Interviewer: What surface does the binder cover on this target, a PliI/PliC-like inhibitor of I-type lysozyme from Aeromonas? These are the sequences.

Target: MMMKRWVFTLLLAMAGAMQAGELPRQLTLPTGLVITLEQGSGEPASIGSYALRLYSGSNPRFPLDDFIAGIIMPRNGSLVAARLVDLNDDKQPELIVVAQSAGSGGYLSADAFTVTPEGIESYSQVVDLPPDSDLVKALRAPQE

Starting binder, an 86-residue minibinder: MKIKEIIRYKVILKNKKTGKERVFEATVEIDENGDAKFIFKAGKDAKKIKSESADKNFDDEIQLIKKLVLFFVPDPDVIISIKKED

Predicted structure:
Amino acid sequence: MMMKRWVFTLLLAMAGAMQAGELPRQLTLPTGLVITLEQGSGEPASIGSYALRLYSGSNPRFPLDDFIAGIIMPRNGSLVAARLVDLNDDKQPELIVVAQSAGSGGYLSADAFTVTPEGIESYSQVVDLPPDSDLVKALRAPQE
Amino acid sequence: MKIKEIIRYKVILKNKKTGKERVFEATVEIDENGDAKFIFKAGKDAKKIKSESADKNFDDEIQLIKKLVLFFVPDPDVIISIKKED
């Protein structure tokens, strides 16, 4: 019985455990788009997944009525921050999601996304930075 | 990170309250380290394919894709088709 390796990776994303924190679970962009953030349930704090869901936000009384897109991402460590930052000076913020490794060094990783009515697209990523690093500067640097 | 493999699925959902059908694309991207991400978004062409049934020989893979879709799109929608694309 030989399952493809990526099947095991995505199966881990669906396992459950709660991770406490002061992460925002919902962010509204200046465009009115709404994004929600969820760390994978039932996963170890040290490794797992997180999910983003994008909604149009077209009805402000029910901002989560109109689903547009979602993405499940791998994480190394636990999510510690999520925020909107304009990384490329186009006056539209990117979404930055930050994870901290469980290792003794506390190294940081971050994923940046552009968020439009068409969906969620990867913009840039940094991995294994010291915990005192300037993540915004690192995310602005040229990728490879 | 360099993407090494991309696997796409066409997913058709039906809203149980309205009967409206929507086409979605589900994509698994696997990078050079073997890490996967799952991307789920609205598809472009609902009338192009009249696919009736899911393929028989991918039960475990298709079951995983079904679970991932239902994670994003809960009740009242029903999955009426998942078909792997190449």

Designer: It covers an exposed strand edge and a hydrophobic patch around the target's Phe67, Gly70, Ile71 and Ile72, bordered by Glu38, Ala51 and Arg53. The binder's third strand pairs with that edge, and the end of its helix lies on the patch. It also touches the target's N-terminal segment, including Trp6 and Leu10. All structures and effects on binding here are computed predictions, not measurements.

Interviewer: What does Phe71→Tyr do in the binder's helix?

Designer: The predicted effect is neutral, so the start remains the working design. Phenylalanine lies against the target's Glu38, Ala51, Arg53 and Ile72, with a backbone hydrogen bond to Arg53. Tyrosine sits similarly and adds a hydrogen bond to Glu38, which may only repay the cost of taking water away from both groups.

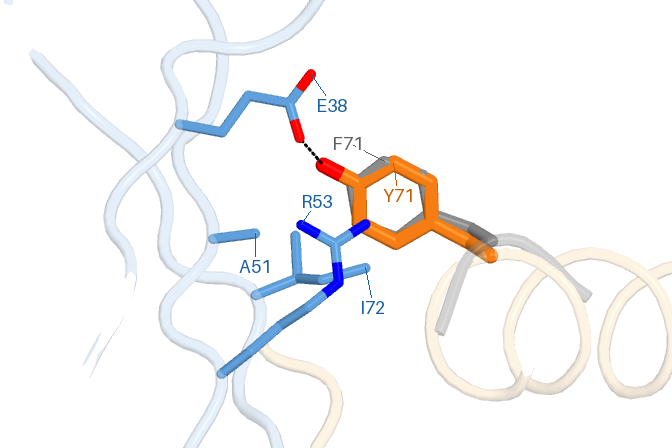
Phe71→Tyr beside Glu38, Ala51, Arg53 and Ile72, with the old side chain gray, the new one orange and target residues blue. Dashes in these pictures mark polar contacts in a single prediction; the text counts only contacts that most of the models share.

Interviewer: And Asn33→Gln, Gly34→Ala and Leu68→Tyr together?

Designer: They leave the score about level and are not kept. Loop position 33 loses its backbone hydrogen bond to the target's Arg5, while Ala34 settles against that arginine. In the helix, Tyr68 gives up the target's Met14 but hydrogen-bonds to the backbone of Leu10 and Leu11. Gains and losses may cancel.

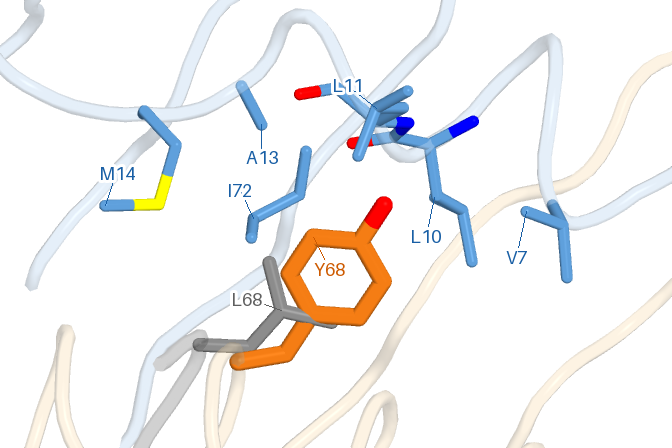
Leu68→Tyr with the target's Leu10, Leu11 and Met14.

Interviewer: What about Phe72→Lys, at the end of the helix?

Designer: The modelled interaction gets much weaker. The phenylalanine reaches the target's Arg53, Phe67, Gly70, Ile71 and Ile72. Lysine holds no consistent contact, and the binder docks differently. A positive charge probably suits neither the hydrophobic patch nor the neighbouring arginine.

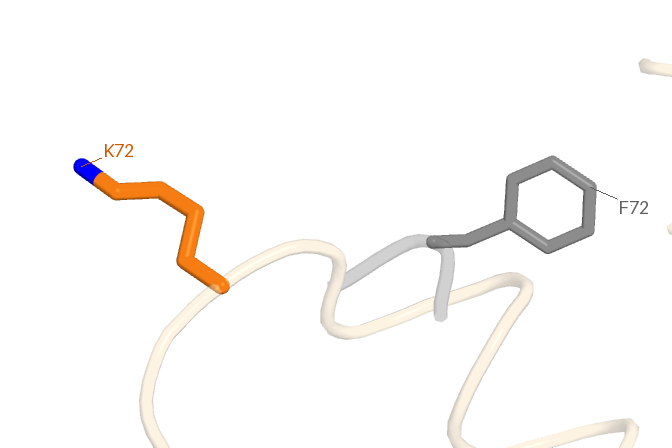
Phe72→Lys, with the old binder laid onto the new pose and no target residue near enough to draw.

Interviewer: How does Phe40→Trp fare, in the third strand?

Designer: It is far inferior by the score. Both residues rest on the target's Phe67 and share backbone hydrogen bonding with Gly70. Elsewhere, the binder's Ile65 gains the target's Trp6, and its Phe71 loses Glu38. These small differences hardly explain the drop, though the larger ring may crowd the paired strands.

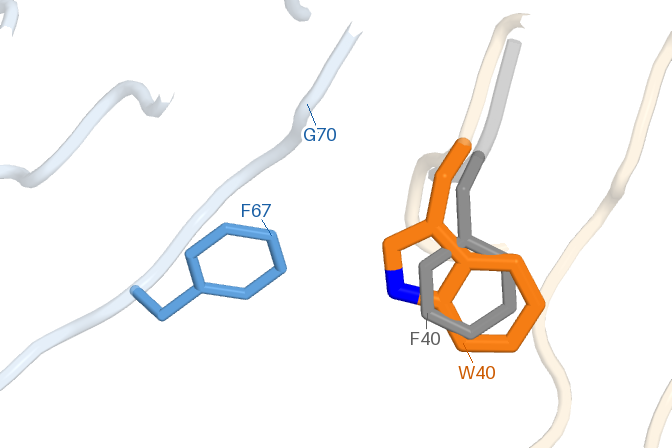
Phe40→Trp with the target's Phe67 and Gly70.

Interviewer: What follows from Glu61→Phe in the helix?

Designer: The predicted effect is strongly negative. Glutamate lies against the target's Trp6. An aromatic ring might seem a natural partner for tryptophan, but phenylalanine finds no lasting contact and the binder takes another pose.

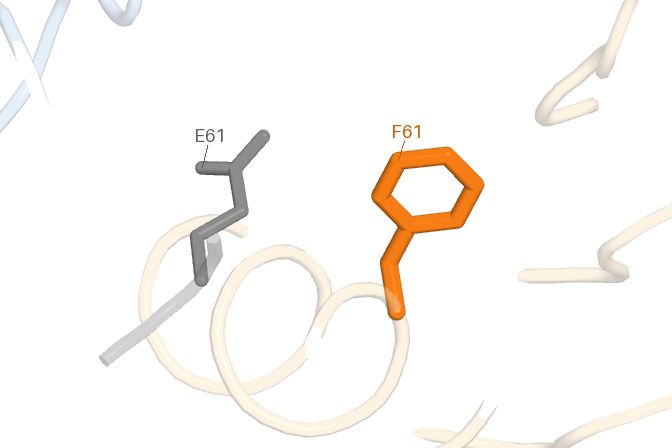
Glu61→Phe, with the old binder overlaid on the new pose and no target residue in drawing range.

Interviewer: Suppose Val28→Glu, Lys37→Leu and Leu64→Ala are combined.

Designer: That design is inferior by the score. Originally, Val28 in the second strand touches the target's Trp6 and Leu10, and helix residue Leu64 touches Val7 and Leu11. In the third strand, Lys37 lies along the target's Met73 and hydrogen-bonds to Ser122. All these contacts vanish in a different pose. Hydrophobic surface and a hydrogen-bond donor go together, so no single change can be blamed.

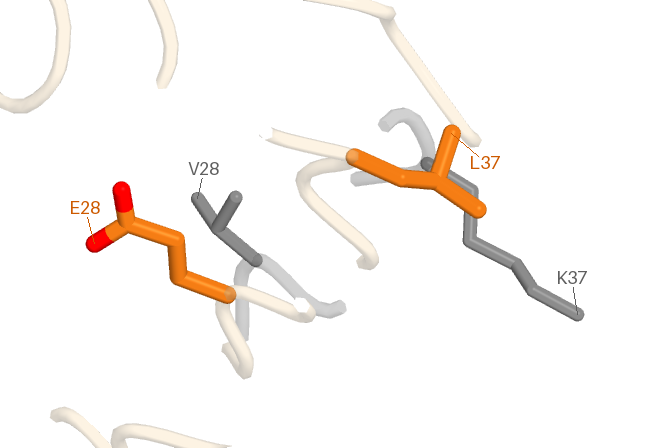
Lys37→Leu and Val28→Glu, with the old binder laid onto the new pose and no target residue close enough to show.

Interviewer: What happens with Glu61→Met?

Designer: The modelled interaction becomes far weaker. As with phenylalanine, contact with the target's Trp6 disappears and the pose changes. Since a flexible hydrophobic chain fares like a rigid one, glutamate's charge or polarity may help favor the original arrangement.

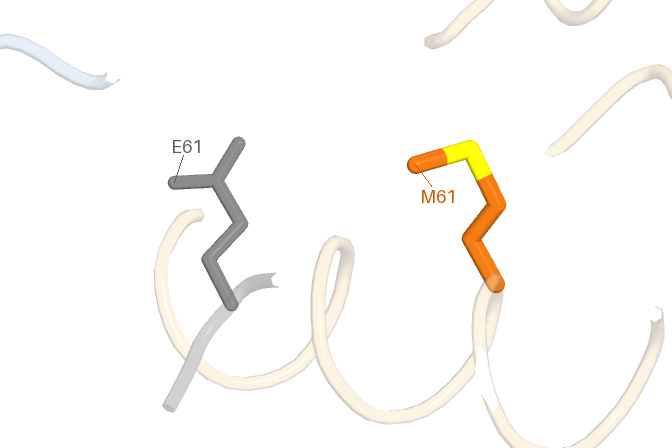
Glu61→Met, with the old binder superimposed on the new pose and no target residue within drawing distance.

Interviewer: And Phe71→Lys?

Designer: Its predicted effect is negative. The backbone hydrogen bond to the target's Arg53 survives, but the packing against Glu38, Ala51, Arg53 and Ile72 goes, and no salt bridge to Glu38 appears. With tyrosine tolerated, a broad aromatic face seems to be what this spot rewards.

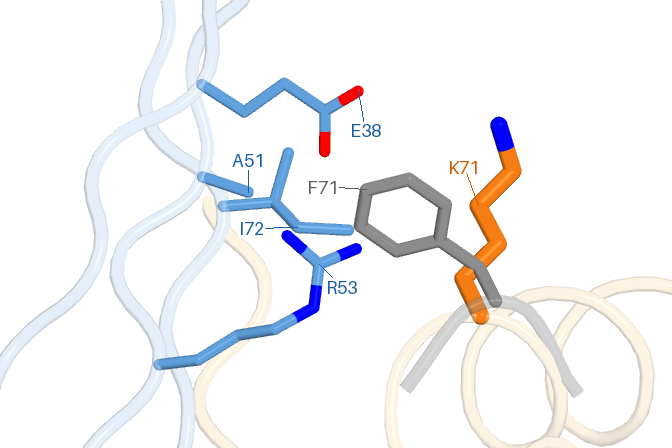
Phe71→Lys with the target's Glu38, Ala51, Arg53 and Ile72.

Interviewer: Where does Phe72→Ala leave things?

Designer: Far behind the working design by the score. Alanine makes a backbone hydrogen bond to the target's Arg53 but loses the ring's packing across the patch. The binder shifts, and its Phe71 no longer lies against Arg53. A methyl group is probably too small to cover this surface.

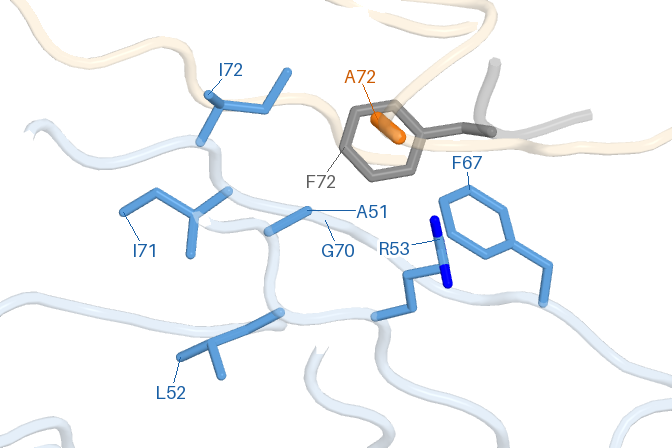
Phe72→Ala with the target's Arg53, Phe67, Gly70, Ile71 and Ile72.

Interviewer: What does Phe40→Leu give?

Designer: The modelled interaction gets stronger, and this becomes the working design. Leucine keeps the contact with the target's Phe67 and the backbone pairing with Gly70. The binder's Phe71 loses Glu38, just as it does with Phe40→Trp, so the contacts don't account for the gain. With leucine ahead of phenylalanine and tryptophan well behind, I infer that a smaller hydrophobic side chain fits more easily.

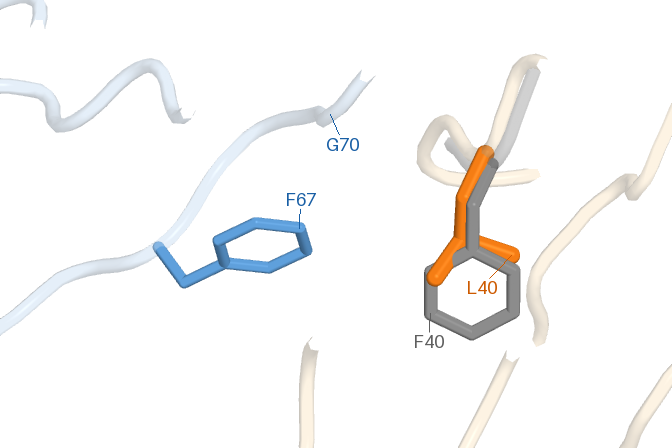
Phe40→Leu with the target's Phe67 and Gly70.

Interviewer: With Leu40 in place, what about Ala36→Lys in the same strand?

Designer: The score hardly moves, and alanine stays. It sits against the target's Thr9 and Leu10, whereas lysine only grazes Ile72 and Pro74. The binder's Val28, Ile30 and Glu61 also lose the target's Trp6. That suggests these N-terminal contacts count for little here, and that losing Trp6 may not itself explain the results at position 61.

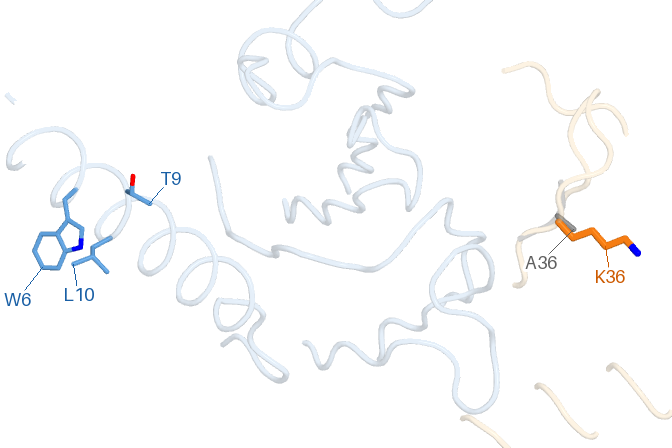
Ala36→Lys with the target's Trp6, Thr9 and Leu10.

Interviewer: How do Tyr9→Phe, Leu68→Met and Phe72→Leu do together?

Designer: The predicted effect is positive, and all three join Leu40 in the working design. Position 9, in the first strand, loses a faint contact with the target's Trp6. Position 68 moves from the target's Leu10 and Met14 to Ile72. Leu72 touches fewer residues than phenylalanine does, but still covers the target's Phe67, Gly70 and Ile72 and adds a backbone hydrogen bond to Arg53.

The binder's Arg22 also gains a hydrogen bond to the backbone of Phe67, while its Phe71 trades packing on Arg53 for Glu38. The helix may sit better on the patch, but the credit belongs to the set.

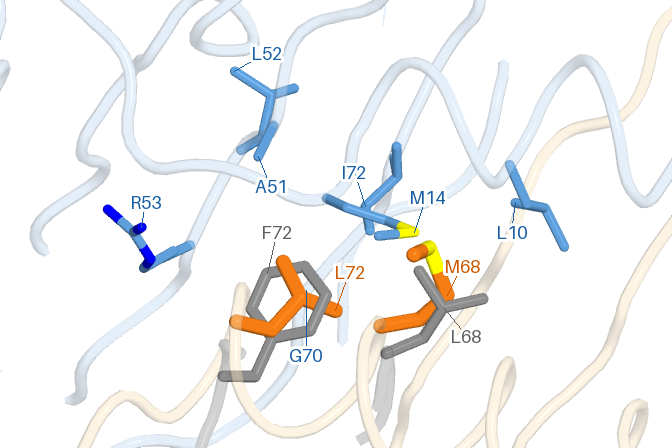
Phe72→Leu and Leu68→Met with the target's Leu10, Met14, Arg53, Gly70 and Ile72.

Interviewer: What comes of Ala42→Gln, further along the third strand?

Designer: The modelled interaction is essentially unchanged, so it is not adopted. Alanine just brushes the target's Ile68. Glutamine rests against it and adds a backbone-to-backbone hydrogen bond, but lengthening the strand pairing here brings no evident benefit.

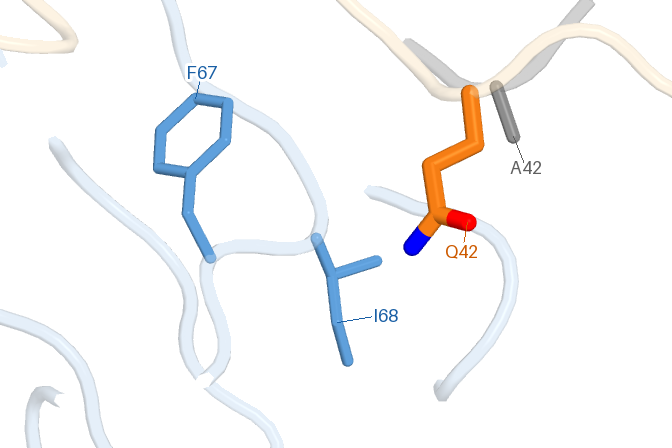
Ala42→Gln with the target's Phe67 and Ile68.

Interviewer: And Ala36→Tyr with Leu40→Tyr and Leu72→Asp?

Designer: The predicted effect is strongly negative. The complex is too uncertain for any new contacts to be read. The two leucines being replaced both lie against the target's Phe67. A charge at 72 and more bulk at 40 echo earlier losses, but this design cannot separate the three changes.

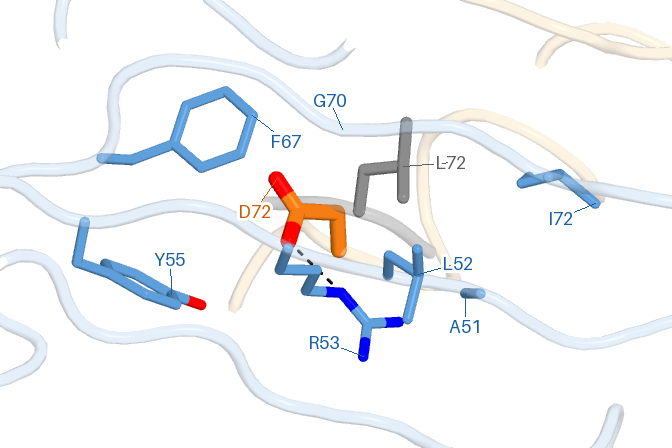
Leu72→Asp with the target's Arg53, Phe67, Gly70 and Ile72.

Interviewer: What does Ala42→Glu do?

Designer: It is level with the working design by the score, and alanine stays. Glutamate pairs its backbone with the target's Ile68 and touches Phe67, while the binder's Arg22 and Leu72 lose their contacts with Phe67. Given the glutamine result too, this position seems tolerant of longer polar side chains.

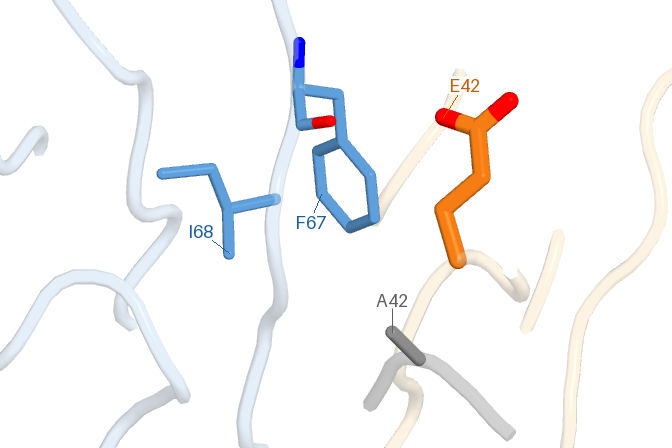
Ala42→Glu with the target's Phe67 and Ile68.

Interviewer: What about Ala36→Tyr alone?

Designer: The modelled interaction gets weaker. In the working design, alanine only skims the target's Pro74. Tyrosine reaches Leu10, and the binder's Asp35 gains Pro74, so the contacts don't explain the loss. Flexible lysine is tolerated in the earlier working design, so a rigid ring may be harder to accommodate.

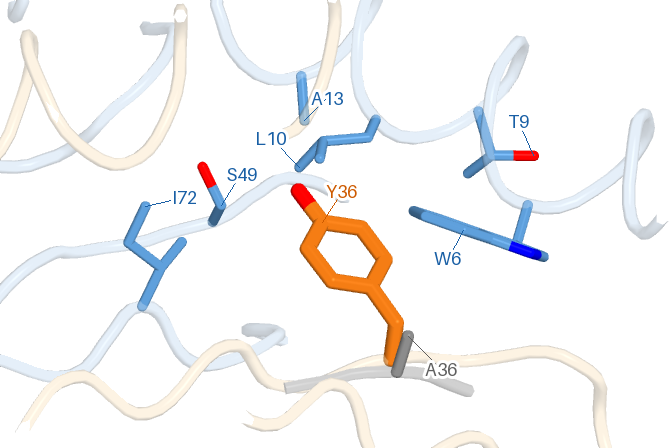
Ala36→Tyr with the target's Trp6, Thr9, Leu10 and Ile72.

Interviewer: How does Met1→Leu turn out?

Designer: It makes no real predicted difference and is left out. Methionine's backbone hydrogen-bonds to the target's Glu144, whereas leucine has no stable contact. A bond between two chain ends, both probably mobile, seems to contribute little.

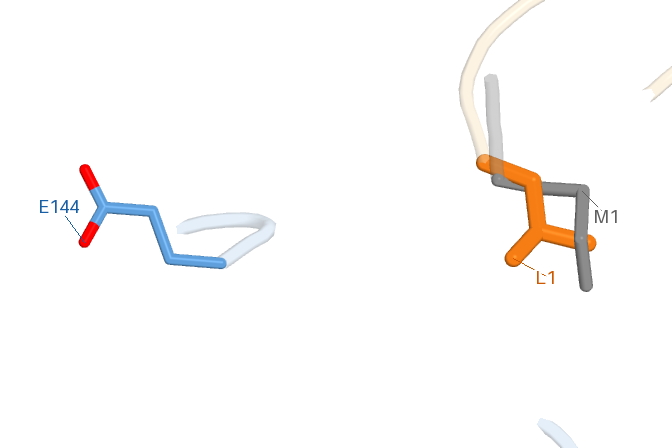
Met1→Leu with the target's Glu144.

Interviewer: And Lys50→Leu, in a binder loop?

Designer: The predicted effect is neutral, and lysine stays. Neither side chain consistently touches the target, so the added hydrophobic surface apparently has nothing to bind.

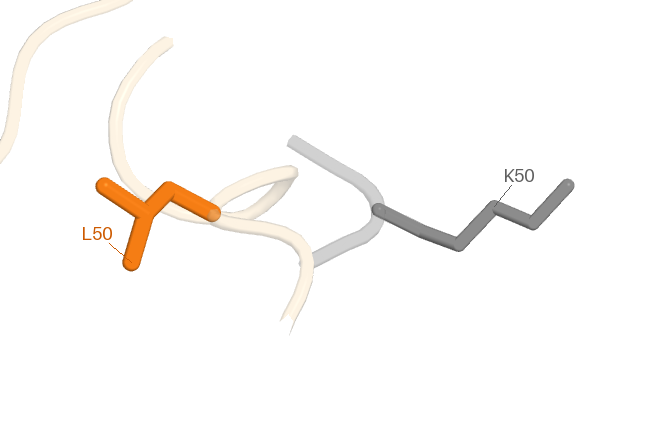
Lys50→Leu, with the old binder laid onto the new pose and no target residue near enough to draw.

Interviewer: Which design comes out best overall?

Designer: The one carrying Tyr9→Phe, Phe40→Leu, Leu68→Met and Phe72→Leu. It is superior to the start by the score, and its interface is predicted with confidence.

Final binder: MKIKEIIRFKVILKNKKTGKERVFEATVEIDENGDAKFILKAGKDAKKIKSESADKNFDDEIQLIKKMVLFLVPDPDVIISIKKED

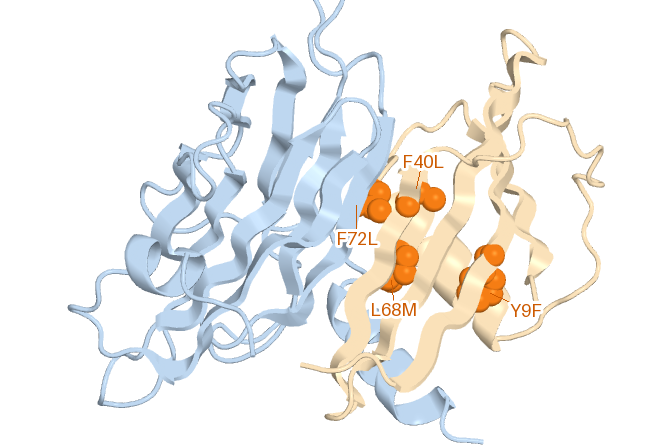
The whole final complex, with the target pale blue, the binder pale orange and side chains that differ from the start as orange spheres.

Interviewer: So what does this target want from a binder?

Designer: The predictions favor a strand paired with its exposed edge and hydrophobic cover for the adjoining patch. Binder Phe38 and Leu40 pair their backbones with the target's Ile72 and Gly70, and Ile39 rests on its Ile71. Binder Phe24, Leu40, Leu72 and Val73 surround the target's Phe67, and Met68 meets its Ile72. At the rim, binder Arg22 forms a salt bridge with Asp66, and Lys37 hydrogen-bonds to Ser122, though neither is tested alone.

For side chains, they favor leucine over larger rings at binder position 40, an aromatic ring at 71, and a substantial hydrophobic residue such as leucine or phenylalanine at 72. They disfavor lysine at 71, a charged or tiny residue at 72, tyrosine at 36, and hydrophobic replacements for Glu61. Extra hydrogen bonds at the margins bring no predicted gain, so the fit over the target's Phe67, Gly70 and Ile72 appears to matter more.